# Fitting an antibody to a Microvirga HMA domain

The surface this antibody covers is made mostly of loops, edged by strand and helix, on an HMA domain-containing protein from Microvirga. It mixes charged and polar side chains with greasy ones such as proline, alanine and leucine. All structures and outcomes here come from a structural model, so they are plausible predictions that no experiment has checked.

Target sequence: MYSLHIPKMSCGGCLGTVTRAIAAVDPQARVEGDLERRIVRVETSASEATLLAALKECGYPAAPLHPAVN

Starting antibody Fv: VH: EVQLVQSGAEVKKPGESLRISCKGSGYTFTSHYIEWVRQMPGKGLEWMGDIYPDSDLTTYSPSFQGHVTISADKSISTAYLQWSSLKASDTAMYYCARNGGNGDHYFAYWGQGTLVTVSS VL: DIVMTQTPLSLPVTPGEPASISCKSSQSLYDSYKGKNALTWYLQKPGQSPQLLIYWASSRASGVPDRFSGSGSGTDFTLKISRVEAEDVGVYYCQNTYDFPLTFGQGTKLEIK

This is the structural model for those sequences.
């Protein structure tokens, strides 16, 4: 499970583009979008690096949301 | 009041490097995109790219990808536009702008512009 | 890329008369989640930075006089000035603010004749 902040994702069309980019990486992925917070939650076997690269390529660069570790 | 204050005019020669700046105040700098726009002499506006300073996320227009670098220093609320090797065709006015927030893409506030002149 | 086409490119106007500027996009700018069109208008007065005029096709920015109005949907948009004043001279730009790259129209130069 990954949580990704996508600051450009402000609309339903944007979420559609993001979802399709993730599905191209992993067709079995489950994607849940929160357009108010501009966050997606992704269940996938793909690596985080692969997801971030795909999202950057489609014009929606993302930053991982990690629990505070320090 | 939101303000974007850009660095002063520059006169450079081809092949020189340059970094120009855009300092934001009156809002939470890290929570909005800073957009960069070129206006060549006597021409229209061209979107160059942007940065989300909280996470250093950048997007470039295909026309500018690989030609400029966009960066930010959030500790001083400043975004940068940078060339490693200027060309005469880089002579233009450069604007920074802040988006509307909440992921809205319109340019709500604009800097005063930085005139860059590149001539031999 | 979404292509933005403005007409006319030059618009001479007599003070006190209405003015109208057309902007057409090569793709729909309608956002079904927001229920609005992501089309933005700017004015660049002579020697000045651009300033936000209209966002979401029809919303006036703060401080913009109500003689300015925006309308349209999908691919066809219009900026209207009900009565042109001398301070309205400059170049008007429409912009795709729907999807990247955020392309501008060519500009419409409004002049007093």
């Amino acid at each position: 499970m990954y949580s990704l902040h996508i600051p450009k994702m402000s609309c339903g069309g944007c979420l559609g583009t993001v979802t399709r980019a993730i599905a191209a990486v992993d067709p079995q992925a489950r994607v849940e979008g929160d357009l108010e917070r501009r966050i997606v939650r992704v269940e996938t076997s793909a690596s985080e690096a692969t997801l971030l690269a795909a999202l950057k390529e489609c014009g929606y660069p993302a930053a991982p949301l990690h629990p505070a570790v320090n | 009041e939101v303000q974007l204050v850009q660095s002063g005019a520059e006169v450079k020669k081809p092949g020189e490097s340059l970094r120009i700046s855009c300092k934001g105040s009156g809002y939470t700098f890290t929570s909005h995109y800073i957009e960069w726009v070129r206006q060549m002499p006597g021409k229209g506006l061209e979107w160059m790219g942007d940065i989300y300073p909280d996470s250093d996320l950048t997007t470039y227009s295909p026309s500018f990808q690989g030609h400029v670098t966009i960066s930010a220093d959030k500790s001083i609320s400043t975004a940068y536009l940078q060339w490693s090797s200027l060309k005469a065709s880089d002579t233009a006015m450069y604007y920074c702008a802040r988006n509307g927030g909440n992921g809205d893409h319109y340019f709500a506030y604009w800097g005063q512009g930085t005139l860059v002149t590149v001539s031999s | 890329d979404i292509v933005m086409t403005q007409t006319p490119l030059s618009l001479p106007v007599t003070p006190g008369e209405p003015a109208s500027i057309s902007c057409k996009s090569s793709q729909s700018l309608y956002d079904s989640y927001k229920g609005k069109n992501a089309l933005t208008w700017y004015l660049q007065k002579p020697g000045q930075s651009p300033q936000l005029l209209i966002y979401w096709a029809s919303s006036r920015a703060s401080g913009v006089p109500d003689r300015f109005s925006g309308s349209g949907s999908g691919t066809d948009f219009t900026l209207k000035i009900s009565r042109v004043e001398a301070e309205d001279v400059g170049v008007y730009y429409c912009q795709n603010t729907y999807d990247f790259p955020l392309t501008f129209g060519q500009g419409t130069k409004l002049e007093i004749k």

Antibody residues carry H: for the heavy chain or L: for the light chain, and target residues have no prefix. Numbering is sequential along each chain and follows no antibody scheme.

At the outset, the heavy chain lies across H5, P7, K8, S10, K56 and P61 to A63. The light chain reaches K8, C11, L35 and Y60. Each mutant is built on the baseline, the best design so far, and compared with it.

## 1. Would the antibody bind better or worse after H:D104Q and L:F100W?

Result: Worse, the model predicts.

In the baseline, H:D104 only grazes S10, while L:F100 rests against K8. The mutant has no reliable pose, so its contacts are unknown. Tryptophan may be too bulky beside K8, though removing a negative charge from CDR-H3 could also matter. The starting design remains the baseline.

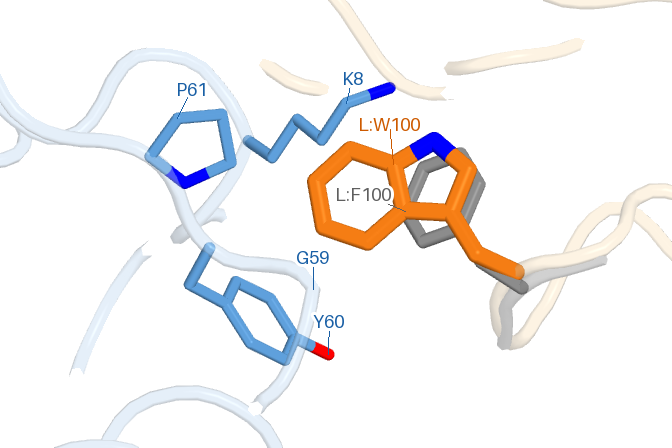
L:F100W overlaid on the baseline pose near K8, G59, Y60 and P61, with the old side chain gray, the new one orange and target residues blue. The close-ups each come from a single predicted structure, whose polar contacts are dashed; the text counts only contacts that most of the models share.

## 2. H:H105K, L:F100M and L:L102E: good idea or bad idea for binding?

Result: Good idea, as predicted affinity rises.

L:L102 has no stable contact with the target, but its glutamate replacement forms a salt bridge with K8. H:K105 hydrogen-bonds to the backbone of K8, a residue the histidine simply leaned on. L:M100 settles against G59, whereas the phenylalanine touched K8.

Giving the target's lysine another acidic partner makes chemical sense, but the gain belongs to the mutations as a group. All three enter the baseline.

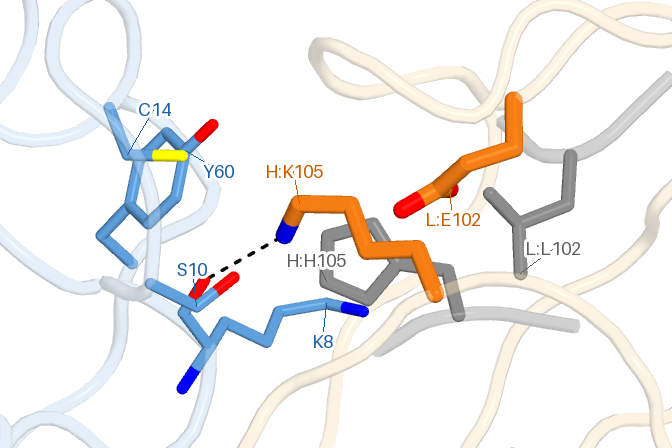
H:H105K and L:L102E, shown with K8, S10, C14 and Y60.

## 3. Should I expect H:D50Y and H:L57H to boost binding?

Result: No, expect a steep decline.

Both positions lie in CDR-H2. H:D50 makes a salt bridge with K8, and H:L57 fits against the nonpolar patch of P7, P61, A62 and A63. Tyrosine cannot supply the charge, and histidine is a more polar partner for that patch. Either could explain why the model finds no convincing pose. Neither mutation is kept.

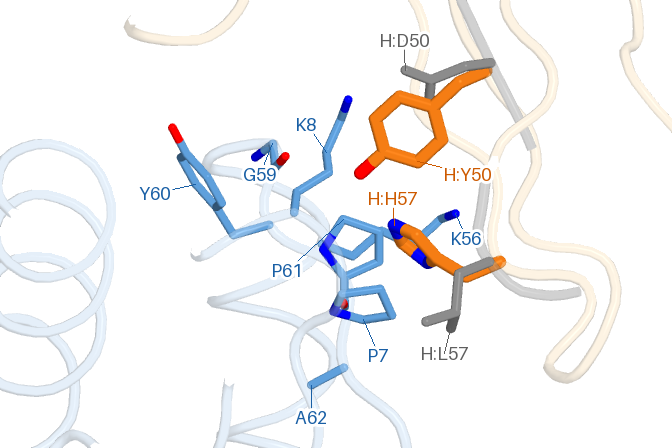
H:L57H and H:D50Y overlaid on the baseline pose, with P7, K8, K56 and G59 to A62.

## 4. Does binding get better or worse with L:D31N and L:Y98K?

Result: Much worse, by the model's estimate.

In the current baseline, L:D31 in CDR-L1 touches C11 and hydrogen-bonds to the G12 backbone, while L:Y98 in CDR-L3 covers C11 and G13. Asparagine keeps the shape of aspartate but loses its charge, and lysine swaps a broad ring for a flexible, charged chain. The pose becomes uncertain, perhaps because the hold around C11 loosens. The baseline stands.

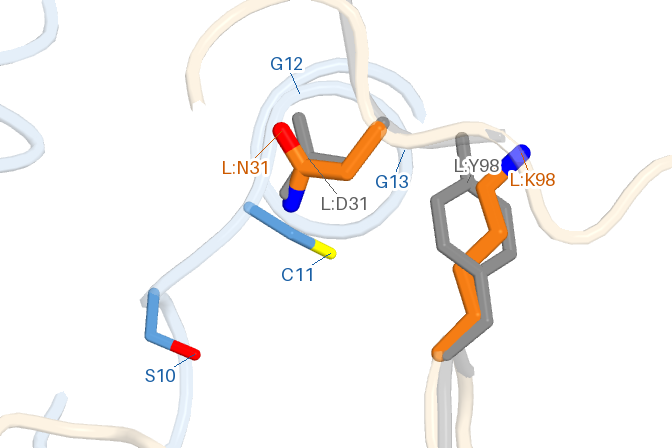
L:D31N and L:Y98K overlaid on the baseline pose beside S10, C11, G12 and G13.

## 5. Are H:D50A and L:D31T a good or bad idea for binding?

Result: Bad idea; predicted binding drops sharply.

Alanine cannot replace the salt bridge from H:D50 to K8. Threonine is neutral and branched, and may not reach the G12 backbone as L:D31 does. With both carboxylates gone, the model cannot place the antibody with confidence. Both aspartates stay.

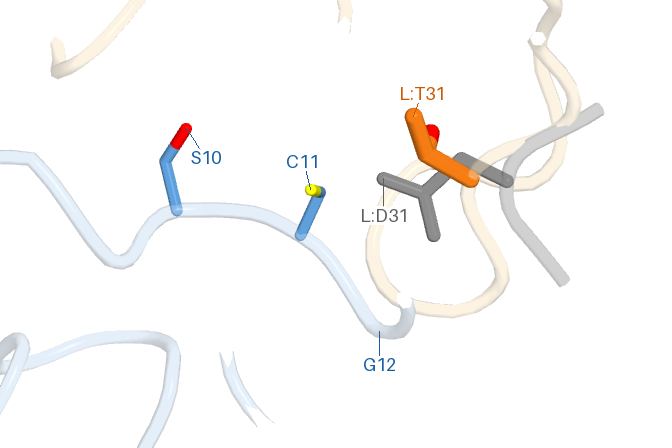
L:D31T overlaid on the baseline pose next to S10, C11 and G12.

## 6. Is a boost in binding likely from H:L57R and L:Y98G?

Result: No, a large decline is predicted.

Arginine brings a long, charged side chain to the proline and alanine patch that H:L57 covers. Glycine removes the ring that L:Y98 lays on C11 and G13. No dependable pose emerges, plausibly because packing suffers in both chains. The mutant is set aside.

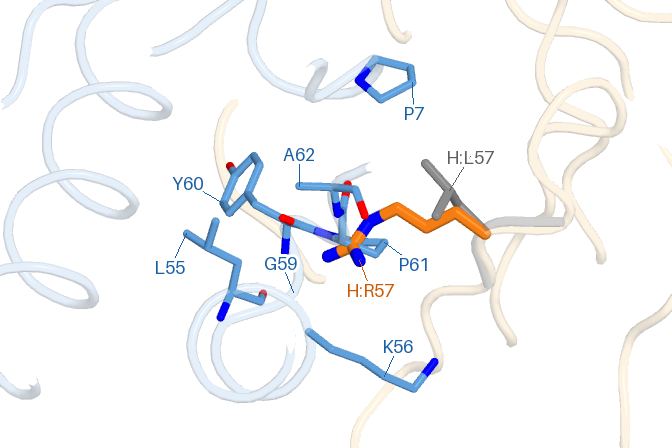
H:L57R overlaid on the baseline pose, with P7, L55, K56 and G59 to A62.

## 7. Better or worse binding after H:Y52E and L:Y33P?

Result: Far worse, according to the prediction.

H:Y52 lies against the target's H5 and P7, and L:Y33 against its L35. Glutamate offers little of the flat surface that suits a proline neighbour, and a proline in CDR-L1 could bend the loop as well as shorten its reach. The model settles on no clear pose, and both tyrosines are retained.

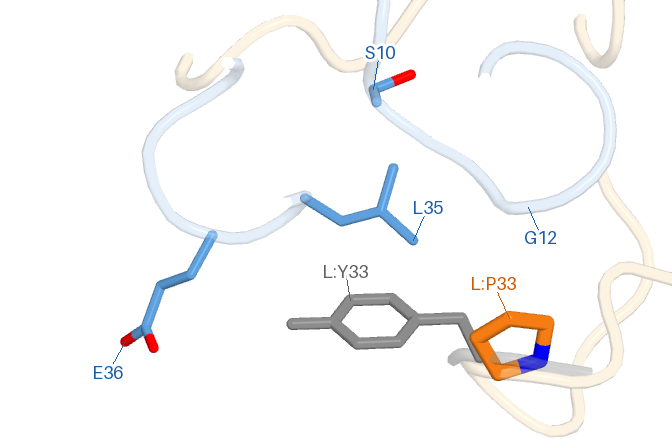
L:Y33P, shown with S10, G12, L35 and E36.

## 8. L:K34Y with L:A38G: good idea or bad idea?

Result: Good idea, with a large rise in predicted affinity.

L:K34 in CDR-L1 only brushes S10. Tyrosine there packs against C11 and hydrogen-bonds to E36, a pairing that suits a ring with a polar tip. Position L:38 has no lasting target contact as alanine or glycine, so any effect is probably indirect, perhaps through loop shape.

Contacts also shift elsewhere. H:E35 gains a salt bridge with K8, H:K105 now packs against K8, and L:D99 against Y60, while H:T59 loses its contact with K8. The separate effect of each mutation is unknown, and both join the baseline.

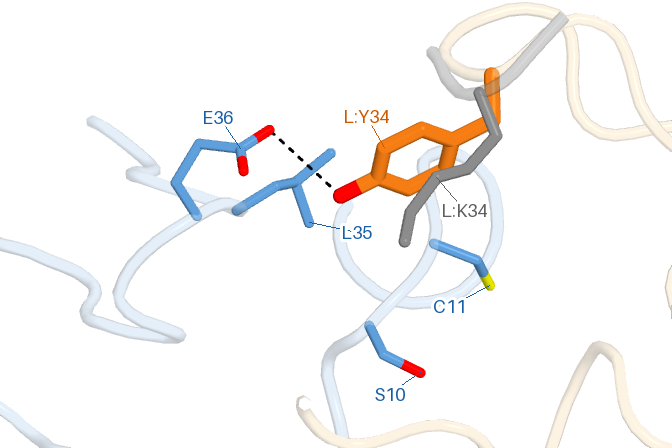
L:K34Y, shown with S10, C11, L35 and E36.

## 9. Should H:D50R, H:S55G and H:L57A improve binding?

Result: No, expect it to fall a long way.

Arginine puts a positive charge where H:D50 pairs with the positive K8. Alanine leaves much less side chain than H:L57 to cover P7 and P61 to A63. H:S55 hardly meets A63, so it has little direct contact to lose. No trustworthy pose is found, with charge repulsion and lost packing both reasonable suspects. The baseline is unchanged.

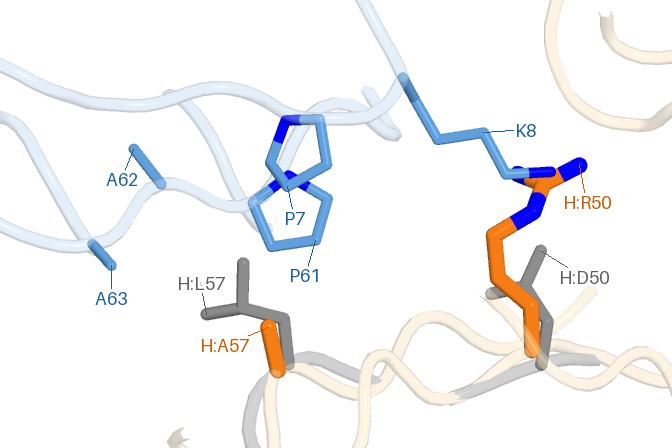
H:L57A and H:D50R overlaid on the baseline pose, with P7, K8, P61, A62 and A63.

## 10. Would binding be better or worse with H:Y33W, H:D50Q and L:D99Y?

Result: Much worse, in the model.

H:Y33 in CDR-H1 sits against P7 and K8, and tryptophan enlarges that ring. Glutamine at H:50 can hydrogen-bond but cannot form the salt bridge to K8. L:D99 in CDR-L3 hydrogen-bonds to T17 and Y60, an arrangement that a much longer tyrosine is unlikely to reproduce. The mutant's pose is unresolved, and none of these mutations carries forward.

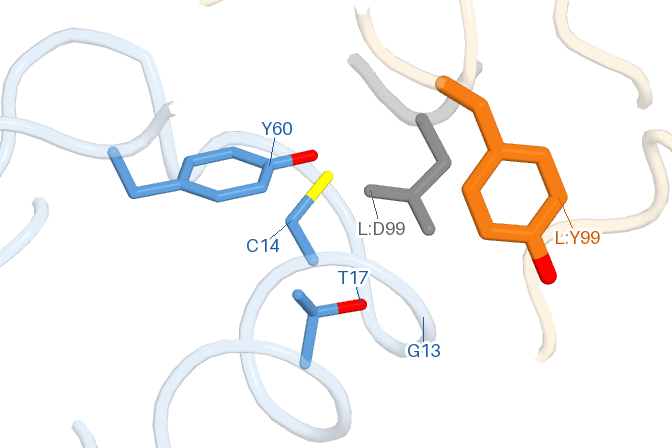
L:D99Y overlaid on the baseline pose near G13, C14, T17 and Y60.

## 11. Good idea or bad idea for binding: H:N102V, L:Y34I and L:D99F?

Result: Bad idea; computed binding drops steeply.

All three mutations replace a side chain that can hydrogen-bond with one that cannot. H:N102 only skims S10 and R38, but L:Y34 bonds to E36, and L:D99 to T17 and Y60. Those polar partners may be left facing hydrocarbon, although without a credible pose this remains a guess. The baseline holds.

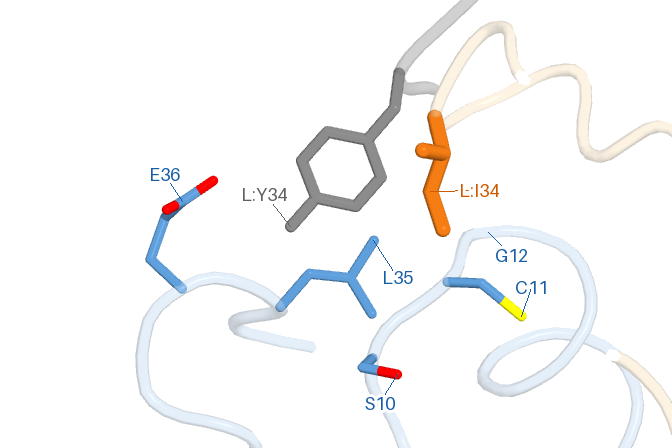
L:Y34I overlaid on the baseline pose, with S10, C11, G12, L35 and E36.

## 12. Should I expect stronger binding from L:Y33L and L:D99Y?

Result: No, the model expects a large decline.

Leucine is a chemically reasonable neighbour for the target's L35, but it is shorter than L:Y33 and differently shaped. Tyrosine at L:99 again displaces the compact carboxylate that bonds to T17 and Y60. The model gives no firm pose. Aromatic replacements for L:D99 keep appearing in poorly rated mutants, which suggests a mismatch without isolating it. Both mutations are dropped.

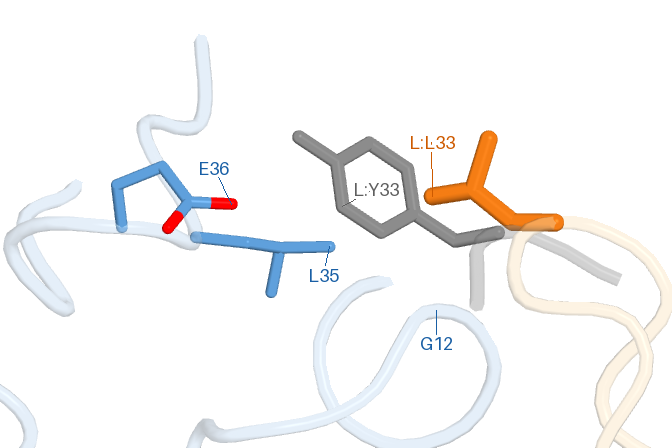
L:Y33L overlaid on the baseline pose near G12, L35 and E36.

## 13. Does the antibody bind better or worse after H:Y33W and L:Y98F?

Result: Far worse, the prediction says.

H:W33 packs against P7 and K8 just as the tyrosine does. L:F98, however, loses G13 and keeps only a glancing contact with C11, although it lacks nothing but a hydroxyl.

Elsewhere, H:E35 loses its salt bridge with K8, H:K105 stops packing on K8, and the H:T58 backbone loses its hydrogen bond to K56. H:T59 gains contact with K8 and P61, apparently too little to compensate. Even conservative aromatic swaps seem able to shift this interface, so the baseline keeps its tyrosines.

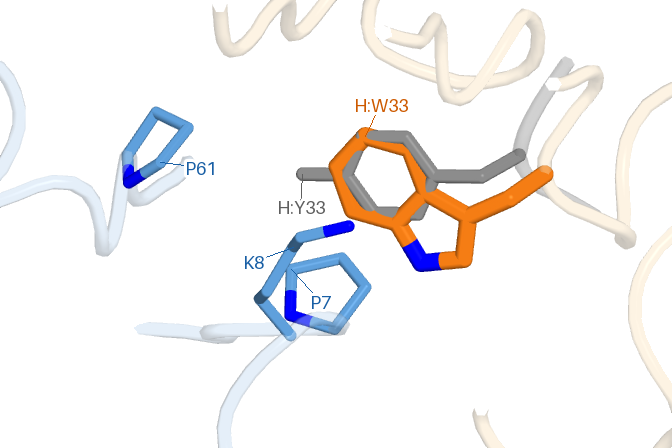
H:Y33W, shown with P7, K8 and P61.

## 14. H:N99G, H:N102G and L:Y34K: good or bad for binding?

Result: Neither, really. Predicted binding holds about steady.

In CDR-H3, H:N99 only grazes K8, and glycine there makes no stable contact. Position H:102 brushes S10 and R38 with either residue. Restoring lysine at L:34 gives up the C11 packing and the E36 hydrogen bond, leaving a faint touch on S10.

The contacts do not explain why this costs so little. L:A38G, still present, may have contributed to the gain in mutant 8, or the new glycines may offset a loss. The baseline stays, with L:Y34.

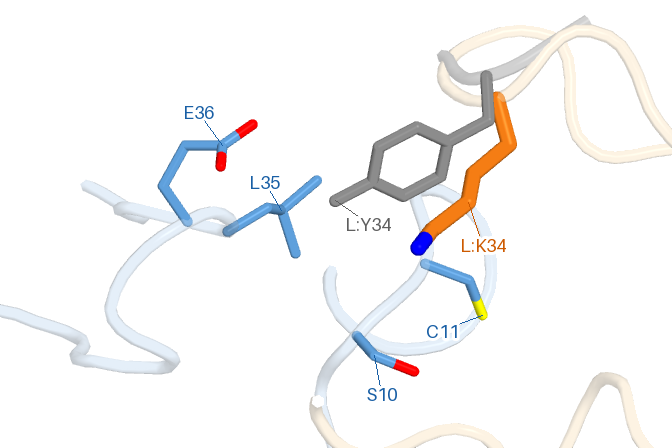
L:Y34K, shown with S10, C11, L35 and E36.

## 15. Are H:T59F and L:Y98N likely to boost binding?

Result: No, expect a sharp decline.

H:T59 lies at the fringe of G59 and P61, where phenylalanine might either add packing or crowd the surface. Asparagine at L:98 is probably too small to cover C11 and G13 as tyrosine does. The model offers no reliable pose to separate these effects, and neither mutation is adopted.

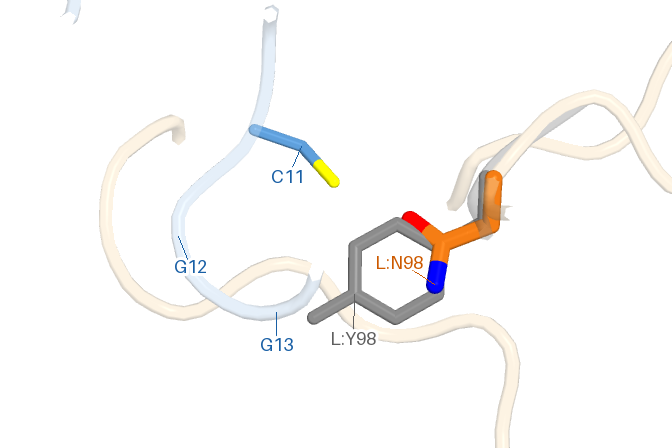
L:Y98N overlaid on the baseline pose beside C11, G12 and G13.

## What this target wants from a binder

The best design is mutant 8, which carries H:H105K, L:K34Y, L:A38G, L:F100M and L:L102E. It is predicted to bind far better than the starting antibody, and its interface is modelled with confidence.

Final sequence: VH: EVQLVQSGAEVKKPGESLRISCKGSGYTFTSHYIEWVRQMPGKGLEWMGDIYPDSDLTTYSPSFQGHVTISADKSISTAYLQWSSLKASDTAMYYCARNGGNGDKYFAYWGQGTLVTVSS VL: DIVMTQTPLSLPVTPGEPASISCKSSQSLYDSYYGKNGLTWYLQKPGQSPQLLIYWASSRASGVPDRFSGSGSGTDFTLKISRVEAEDVGVYYCQNTYDMPETFGQGTKLEIK

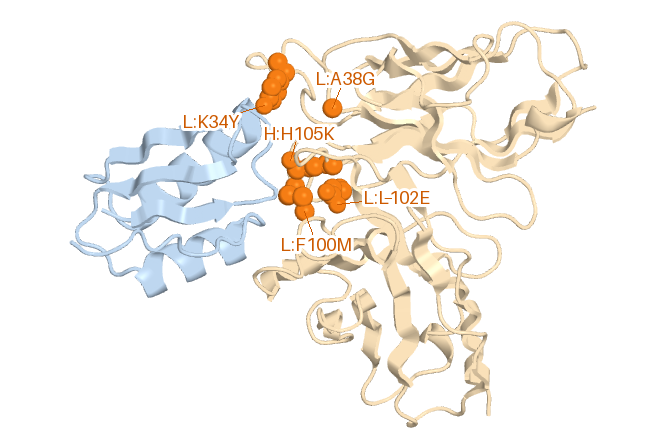
The whole final complex, with the target pale blue, the antibody pale orange and side chains that differ from the start as orange spheres.

The predictions favor acidic side chains around K8, supplied by H:E35, H:D50 and L:E102. Next to them, H:K105 hydrogen-bonds to the K8 backbone and to S10, and the H:G103 backbone also bonds to S10.

They favor nonpolar packing around the prolines. H:L57 covers P7 and P61 to A63, while the tyrosines H:Y33 and H:Y52 meet P7. Nearby, H:T58 bonds to K56, and the flexible L:M100 lies along G59 and Y60.

In the light chain, the preference is for tyrosine at L:98 against C11 and G13, and at L:33 against L35. Compact aspartates suit the polar sites, with L:D31 at the G12 backbone and L:D99 at T17 and Y60. L:Y34 adds contacts with C11 and E36 but appears less essential, since lysine is tolerated there alongside the CDR-H3 glycines.

Because every mutant combines mutations, the warnings for individual positions are inferences. The predictions argue against removing or reversing the charge of H:D50, making H:L57 polar or small, and neutralizing L:D31. They also disfavor aromatic rings at L:99 and replacing the tyrosines at H:33, H:52, L:33 or L:98, with even phenylalanine looking doubtful at L:98.